A nanobody against ribosomal protein L31e

The binder in this study covers a patch of β-sheet on the 50S ribosomal protein L31e from an unclassified Candidatus Bathyarchaeota archaeon, along with nearby loops. The surface is rich in arginine and lysine, with hydrophobic side chains among them. All structures and binding outcomes here are computational predictions, and none has been measured experimentally.

Target sequence: MSLVMVRIPKKIAKQWVLRHEKDGLDEYNISIFLKLQYELKNYELTPERLLLFTMHFQKRGGQPMRAKLWVRERKINDVVELILIRAHAEPL

Starting nanobody: QVQLVESGGGLVQVGGSLRLSCVVSGSISTMLLIGWYRQAPGKRREMVADILSDGDANYAGSVKGRFTISRDNAKKTSYLQMNNVKPEDTGVYYCRLLDDDDYWGQGTQVTVSS

Folding the sequences together gives this model.
């Protein structure tokens, strides 16, 4: 059983939280999402050896969106650190 | 102001070696992740390697075993050792710093010739 911690760098948080906070995407919700999806193994491994998570959300006005979250996984002893290194949102 | 300056690029023979350096200057917080990316003409910029503040490194599959990333936190410098280079390694190599903000260097050209 591993402790899972999420780290969201400041610039990515600013780009995402400030842009999409009104859409329900804040650091807390992203962190909970990543922890849960990691435990469930709901991610893809990219050729760059990053974990790719996909999150669905709606913009204000009802536009359905897909967020792609690239995560650097680091395992040290009993701890897994998930570092969000890139995020991209697109229409469905 | 934060600046990233790459150096060490140039012409290298197939099978040869080249060492790239990236010096970070300015006011920065933790230097969480330093990475190297490359872009060949007509292609998308791709990750080559990155290294976390504690030395934990990650590599693209195409360079694993041939390239080694390292960092010297005291000198605010990252190195990319490129060994056994191949023609497909040709491109502009960019240094990236992910800290409080996301910073990129200007790039250094690497050309692998036969």
């Amino acid at each position: 059983m591993s402790l899972v911690m999420v780290r969201i760098p400041k610039k990515i948080a600013k780009q995402w939280v400030l842009r999409h906070e009104k859409d329900g995407l804040d650091e807390y919700n992203i962190s909970i999402f990543l922890k849960l999806q990691y435990e469930l193994k709901n991610y893809e491994l990219t050729p760059e050896r990053l974990l790719l998570f996909t999150m669905h959300f709606q913009k204000r006005g009802g536009q359905p969106m897909r967020a792609k979250l690239w995560v650097r996984e680091r395992k040290i002893n009993d701890v897994v650190e998930l570092i969000l290194i890139r995020a991209h949102a697109e229409p469905l | 102001q934060v600046q990233l300056v790459e150096s060490g690029g140039g012409l290298v023979q197939v099978g040869g070696s080249l060492r790239l350096s990236c010096v970070v200057s300015g006011s920065i917080s933790t230097m969480l992740l330093i990475g190297w990316y490359r872009q060949a003409p007509g292609k998308r910029r791709e990750m080559v390697a990155d290294i976390l503040s504690d030395g934990d490194a990650n590599y693209a599959g195409s360079v694993k075993g041939r390239f080694t990333i390292s960092r010297d936190n005291a000198k605010k410098t990252s190195y990319l050792q490129m060994n056994n280079v191949k023609p497909e390694d040709t491109g502009v190599y960019y240094c990236r710093l992910l800290d409080d903000d996301d910073y990129w260097g200007q790039g250094t050209q690497v050309t692998v010739s036969s």

Residues are numbered sequentially along each chain, without an antibody numbering scheme. At the start, the binder's CDR1 loop rests on target Arg7 and Pro9, CDR2 faces target Arg72 and Arg74, and CDR3 reaches target Pro9, Lys11 and Ile85. Every mutation is in the binder and is made on the best design so far.

The first trial combines Tyr59→Phe, Arg96→His and Asp100→Glu, and if tested it should come out behind the starting design. Originally, Tyr59 grazes target Glu48 and Arg49, Arg96 hydrogen-bonds to the backbone of target Ile85, and Asp100 shares a backbone hydrogen bond with target Lys11. The variant has no reliable pose, and the three effects cannot be separated.

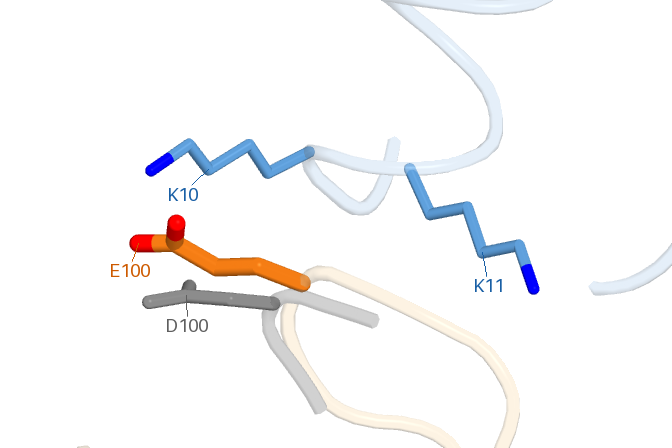
Asp100→Glu near target Lys10 and Lys11, with the old side chain gray, the new one orange and target residues blue. These views use one predicted model apiece and draw its polar contacts as dashes; a bond that most other predictions lack is treated as absent in the text.

Modeling Leu52→Val suggests poorer binding. Leu52, in CDR2, lies against target Arg72, Arg74 and Ile83. Arginine's hydrocarbon stem offers a packing surface that the shorter valine may fail to reach, although the variant's placement is too uncertain to confirm this.

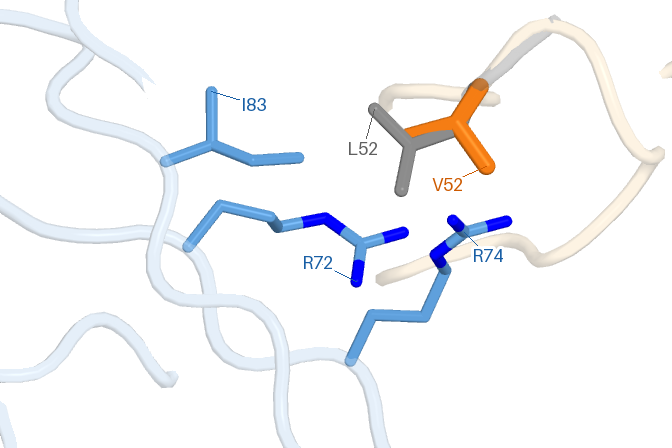
Leu52→Val beside target Arg72, Arg74 and Ile83.

Next comes Thr30→Leu in CDR1, which is predicted to impair binding. Thr30 has no consistent contact with the target, and the leucine variant has no dependable pose, so the contacts leave this result unexplained.

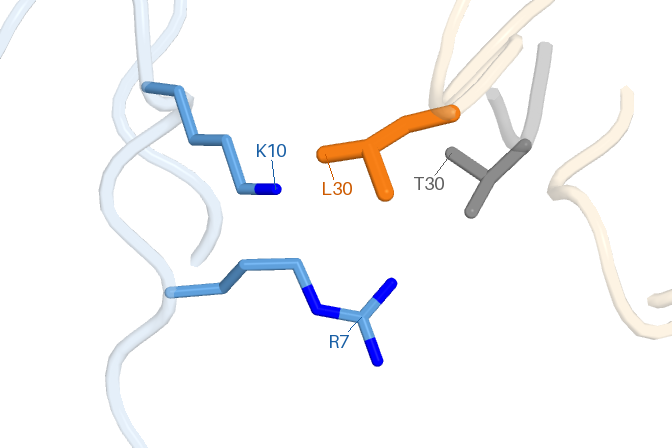
Thr30→Leu with target Arg7 and Lys10.

With Leu32→Ser, predicted binding comes out weaker than for the starting design. Leu32, also in CDR1, packs against target Arg7 and Pro9. A small polar serine probably cannot supply that nonpolar surface, and no clear binding position emerges.

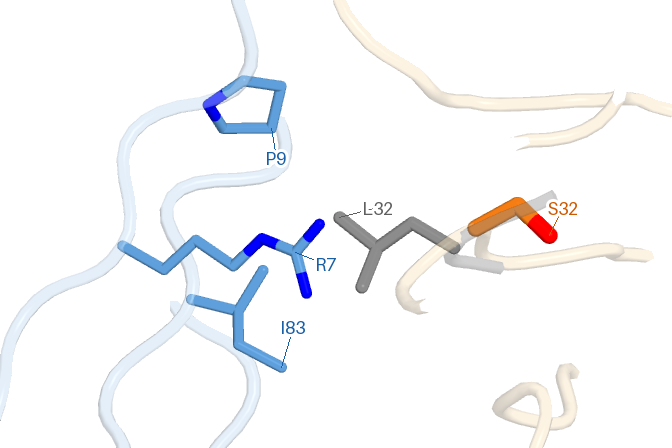
Leu32→Ser near target Arg7, Pro9 and Ile83.

If Ser53→Asp, Asp54→Pro and Leu98→Trp are tested together, they should come out ahead of the starting design. In CDR3, Leu98 touches target Pro9, whereas Trp98 spreads across target Glu48, Leu50, Ile85 and Arg86. Ser53 has no steady partner, while Asp53 brushes target Arg7. Proline gives up the salt bridge from Asp54 to target Arg74. Elsewhere, binder Asp100 gains a bridge to target Lys11, and binder Leu52 leaves target Ile83. The broad tryptophan ring is a plausible contributor, but this trial cannot assign credit. All three mutations are carried forward.

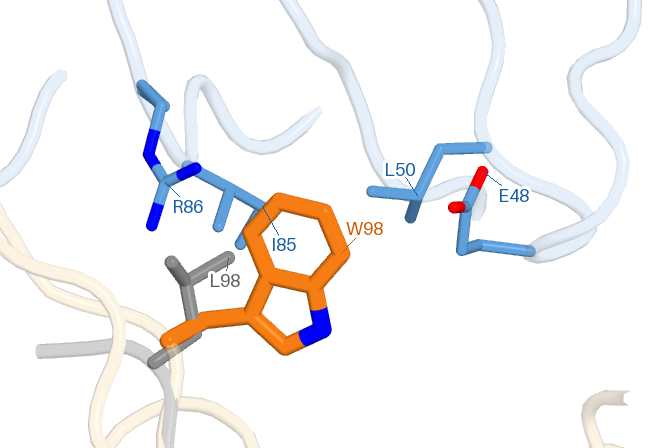
Leu98→Trp among target Glu48, Leu50, Ile85 and Arg86.

Evaluating Arg96→Glu points to much poorer predicted binding. In the best design so far, this CDR3 arginine forms a salt bridge with target Glu48 while sitting near the like charge of target Arg86. Reversing the charge could set two carboxylates against each other, but that is an inference, since the variant cannot be placed reliably.

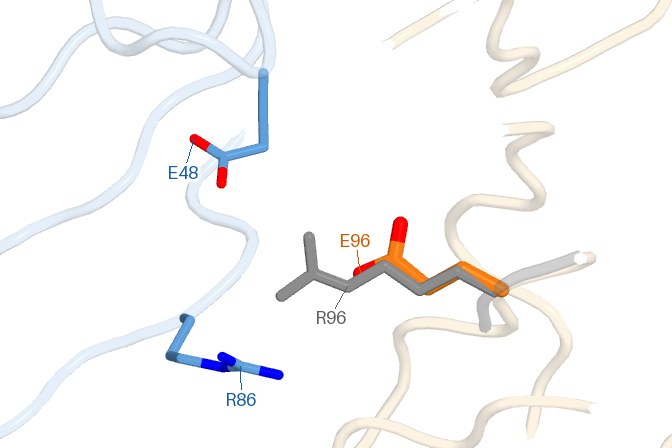
Arg96→Glu with target Glu48 and Arg86.

The pair Asn58→Arg and Asp102→Val is predicted to improve binding. Asn58, in CDR2, rests on target Arg72. The longer Arg58 keeps that contact despite the like charges, and also packs against target Arg49 and hydrogen-bonds to its backbone. In CDR3, Val102 replaces the aspartate's salt bridge to target Arg86 with simple packing, and binder Arg96 no longer sits close to that arginine. Charge matching alone would argue against both mutations, so packing and hydrogen bonding may compensate. Both are kept, their separate contributions unknown.

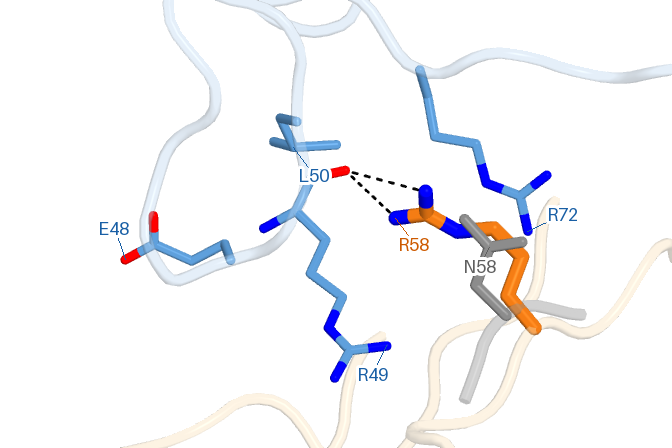
Asn58→Arg near target Glu48, Arg49, Leu50 and Arg72.

With Pro54→Asp, computed binding comes out stronger than for the best design so far. Pro54 has no steady contact at this stage, and restoring the original aspartate restores the salt bridge to target Arg74. Binder Asp53 also gains a bridge to target Arg7, though binder Leu52 loses its packing on target Arg74. The aspartate stays. The earlier proline was probably a liability, showing how a favorable group of mutations can carry an unfavorable member.

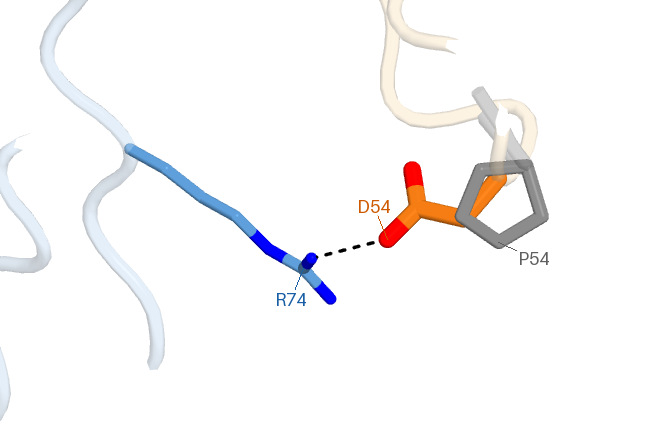
Pro54→Asp beside target Arg74.

If Arg96→Gly is tested, it should come out ahead of the best design so far. Arg96 packs on and forms a salt bridge with target Glu48, while glycine makes no steady contact. Binder Met47, in the framework, gains a backbone hydrogen bond with target Pro47, and binder Leu33 loses contact with target Ile85. Removing the side chain may let the surfaces settle together. Because the bridge proves dispensable here, the earlier glutamate's problem was probably more than its loss. Gly96 is carried forward.

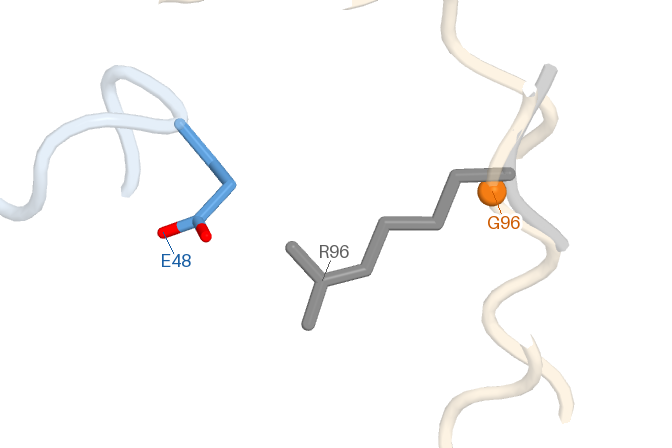
Arg96→Gly beside target Glu48.

Modeling Leu52→Tyr, Asp56→Asn and Asp100→Glu together suggests far poorer binding. Beforehand, Leu52 packs on target Arg72 and Ile83, and Asp100 on target Lys11. Asp56, in CDR2, holds target Arg72 through a salt bridge and a backbone hydrogen bond while resting on target Arg74. Tyrosine might crowd the site and asparagine removes a charge, but with no trustworthy pose, no single mutation can be blamed.

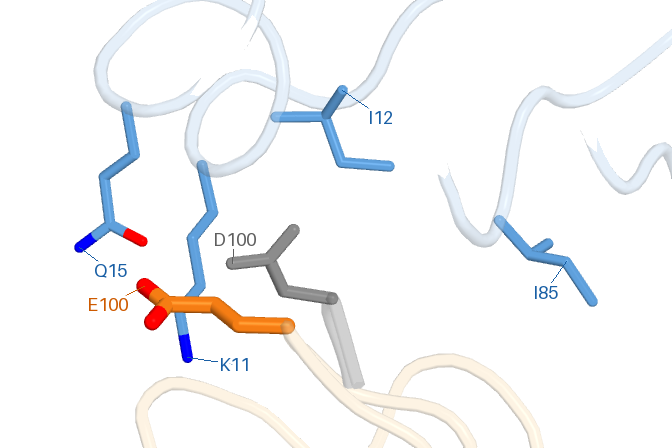
Asp100→Glu near target Lys11, Ile12, Gln15 and Ile85.

Asp50→Glu, in CDR2, is predicted to impair binding severely. Asp50 forms a salt bridge with target Arg72, and Glu50 reaches both that residue and target Arg74. However, the pose shifts. Binder Leu32 now meets target Lys11, and binder Leu52 and Asp54 meet target Arg7. Meanwhile, binder Leu33, Tyr37 and Met47 lose contacts with target Arg72, Glu48 and Pro47, respectively. One extra methylene seems to disturb the overall fit more than another salt bridge can repay.

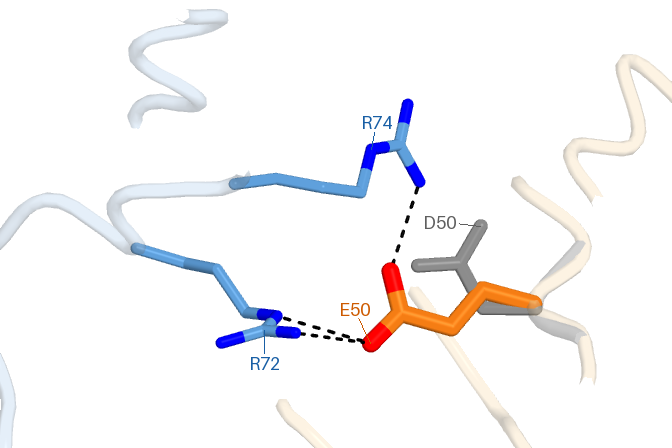
Asp50→Glu with target Arg72 and Arg74.

With Leu32→Trp, Asp54→Trp and Val102→Asp, predicted binding comes out far weaker than for the best design so far. Before these changes, Leu32 packs on target Pro9 and Ile85, Asp54 bridges to target Arg74, and Val102 only skims target Arg86. No convincing pose remains. Two bulky rings and the loss of the acid at position 54 are plausible causes, though none is isolated.

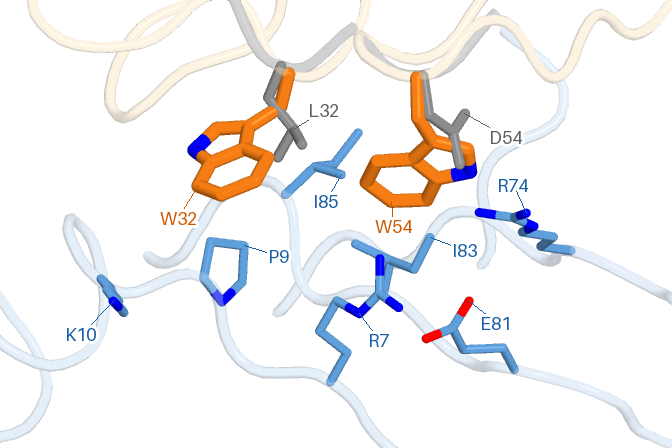
Leu32→Trp and Asp54→Trp with target Arg7, Pro9, Arg74, Ile83 and Ile85.

If Asp100→Tyr is tested, it should come out ahead of the best design so far. Asp100 packs only on target Lys11. Tyr100 extends along the target's helix, touching Lys11, Ile12, Gln15 and Trp16, and its backbone hydrogen-bonds to that of target Ile85. An aromatic ring appears to suit this partly hydrophobic surface better than a short acid does, and the tyrosine is kept.

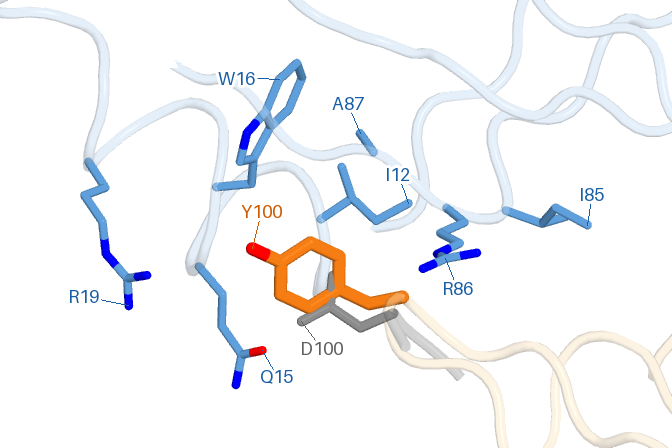
Asp100→Tyr among target Ile12, Gln15, Trp16, Arg19 and Ile85.

Modeling Trp98→His suggests essentially unchanged binding. The smaller ring keeps contact with target Ile85 and Arg86 but lets go of target Glu48 and Leu50, and binder Asp99 loses a salt bridge to target Lys11. The retained packing may be what matters most at this position. With no clear gain, Trp98 stays.

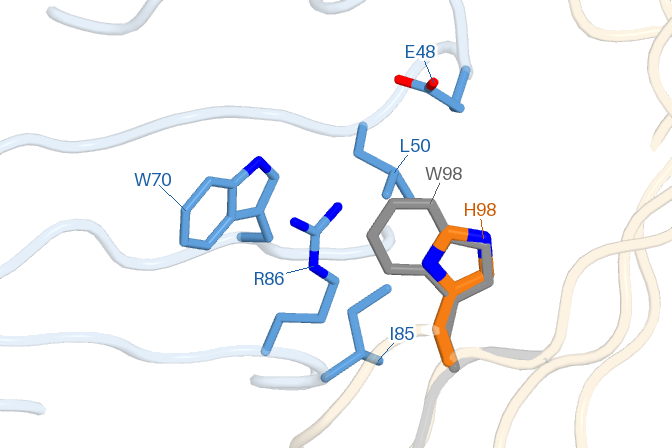
Trp98→His near target Glu48, Leu50, Trp70, Ile85 and Arg86.

Leu33→Phe with Asp56→Leu is predicted to impair binding. In CDR1, Phe33 adds target Leu50 and Ile85 to the leucine's contact with target Arg72. Leu56 keeps the backbone hydrogen bond to target Arg72 and the packing on target Arg74, and adds target Ile76, but it cannot form the aspartate's salt bridge. That loss may outweigh the extra packing, although the phenylalanine could also be responsible.

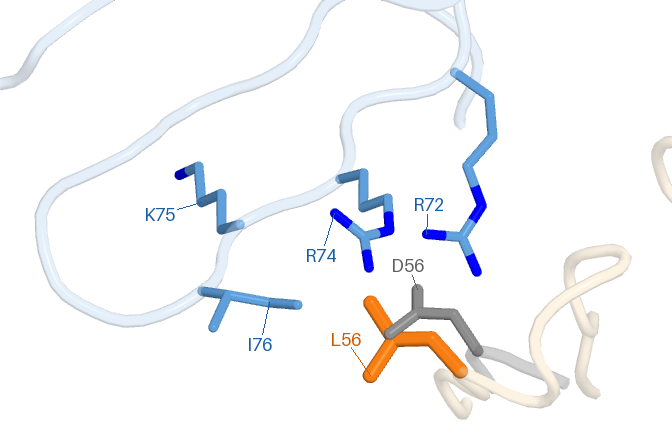
Asp56→Leu beside target Arg72, Arg74, Lys75 and Ile76.

With Asp56→Glu and Trp98→Lys, computed binding comes out much weaker than for the best design so far. Glutamate lengthens the acid that pairs with target Arg72, and lysine puts a flexible positive charge where a ring covered target Glu48, Leu50, Ile85 and Arg86. Either could disrupt the fit, and the model offers no firm pose to distinguish them.

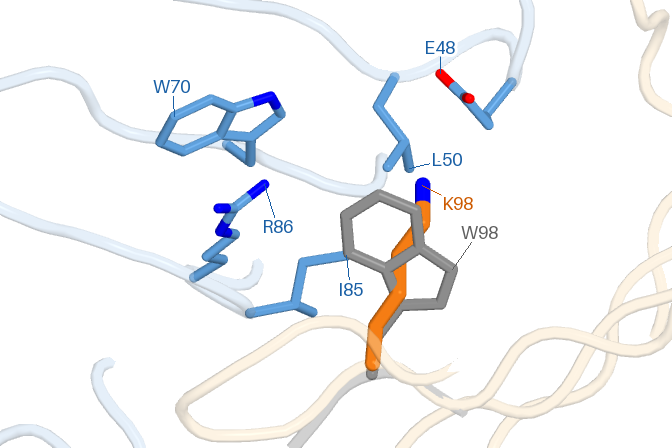
Trp98→Lys near target Glu48, Leu50, Trp70, Ile85 and Arg86.

The best design overall is the one produced by Asp100→Tyr. It also carries Ser53→Asp, Asn58→Arg, Arg96→Gly, Leu98→Trp and Asp102→Val. Its modeled interface is confident, and it is predicted to bind far better than the starting nanobody.

Final sequence: QVQLVESGGGLVQVGGSLRLSCVVSGSISTMLLIGWYRQAPGKRREMVADILDDGDARYAGSVKGRFTISRDNAKKTSYLQMNNVKPEDTGVYYCGLWDYDVYWGQGTQVTVSS

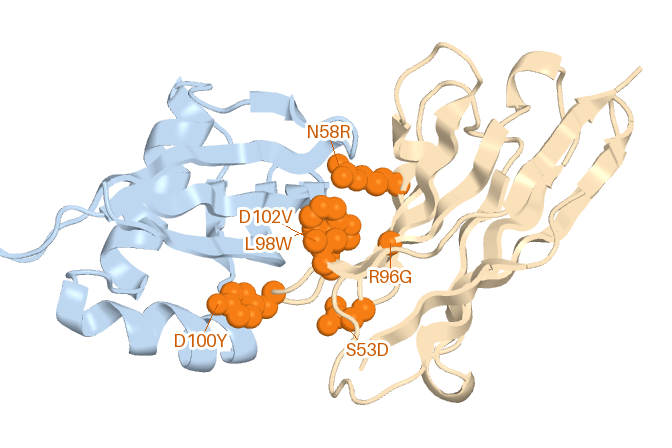
The final complex, with the target pale blue, the binder pale orange and side chains that differ from the start as orange spheres.

For this target, the predictions favor short acids in CDR2 facing the basic strands: binder Asp50 and Asp56 at target Arg72, Asp54 at target Arg74, and Asp53 at target Arg7. Binder Leu32 and Leu52 supply hydrophobic packing around target Ile83. In CDR3 the predictions favor rings, with tyrosine at position 100 against the target's helix and tryptophan or histidine at 98 over target Ile85 and Arg86. Glycine is preferred at binder position 96. Binder Arg58 and Val102 are supported as a pair, while framework residues Tyr37, Arg45 and Met47 surround target Glu48.

The predictions argue against valine at binder position 52, serine at 32, leucine at 30, proline at 54, and glutamate at 50 or 96. Replacing Asp56 also looks risky, though it was tried only in combinations. Even on this positively charged surface, an acid seems to help only where its length and position fit.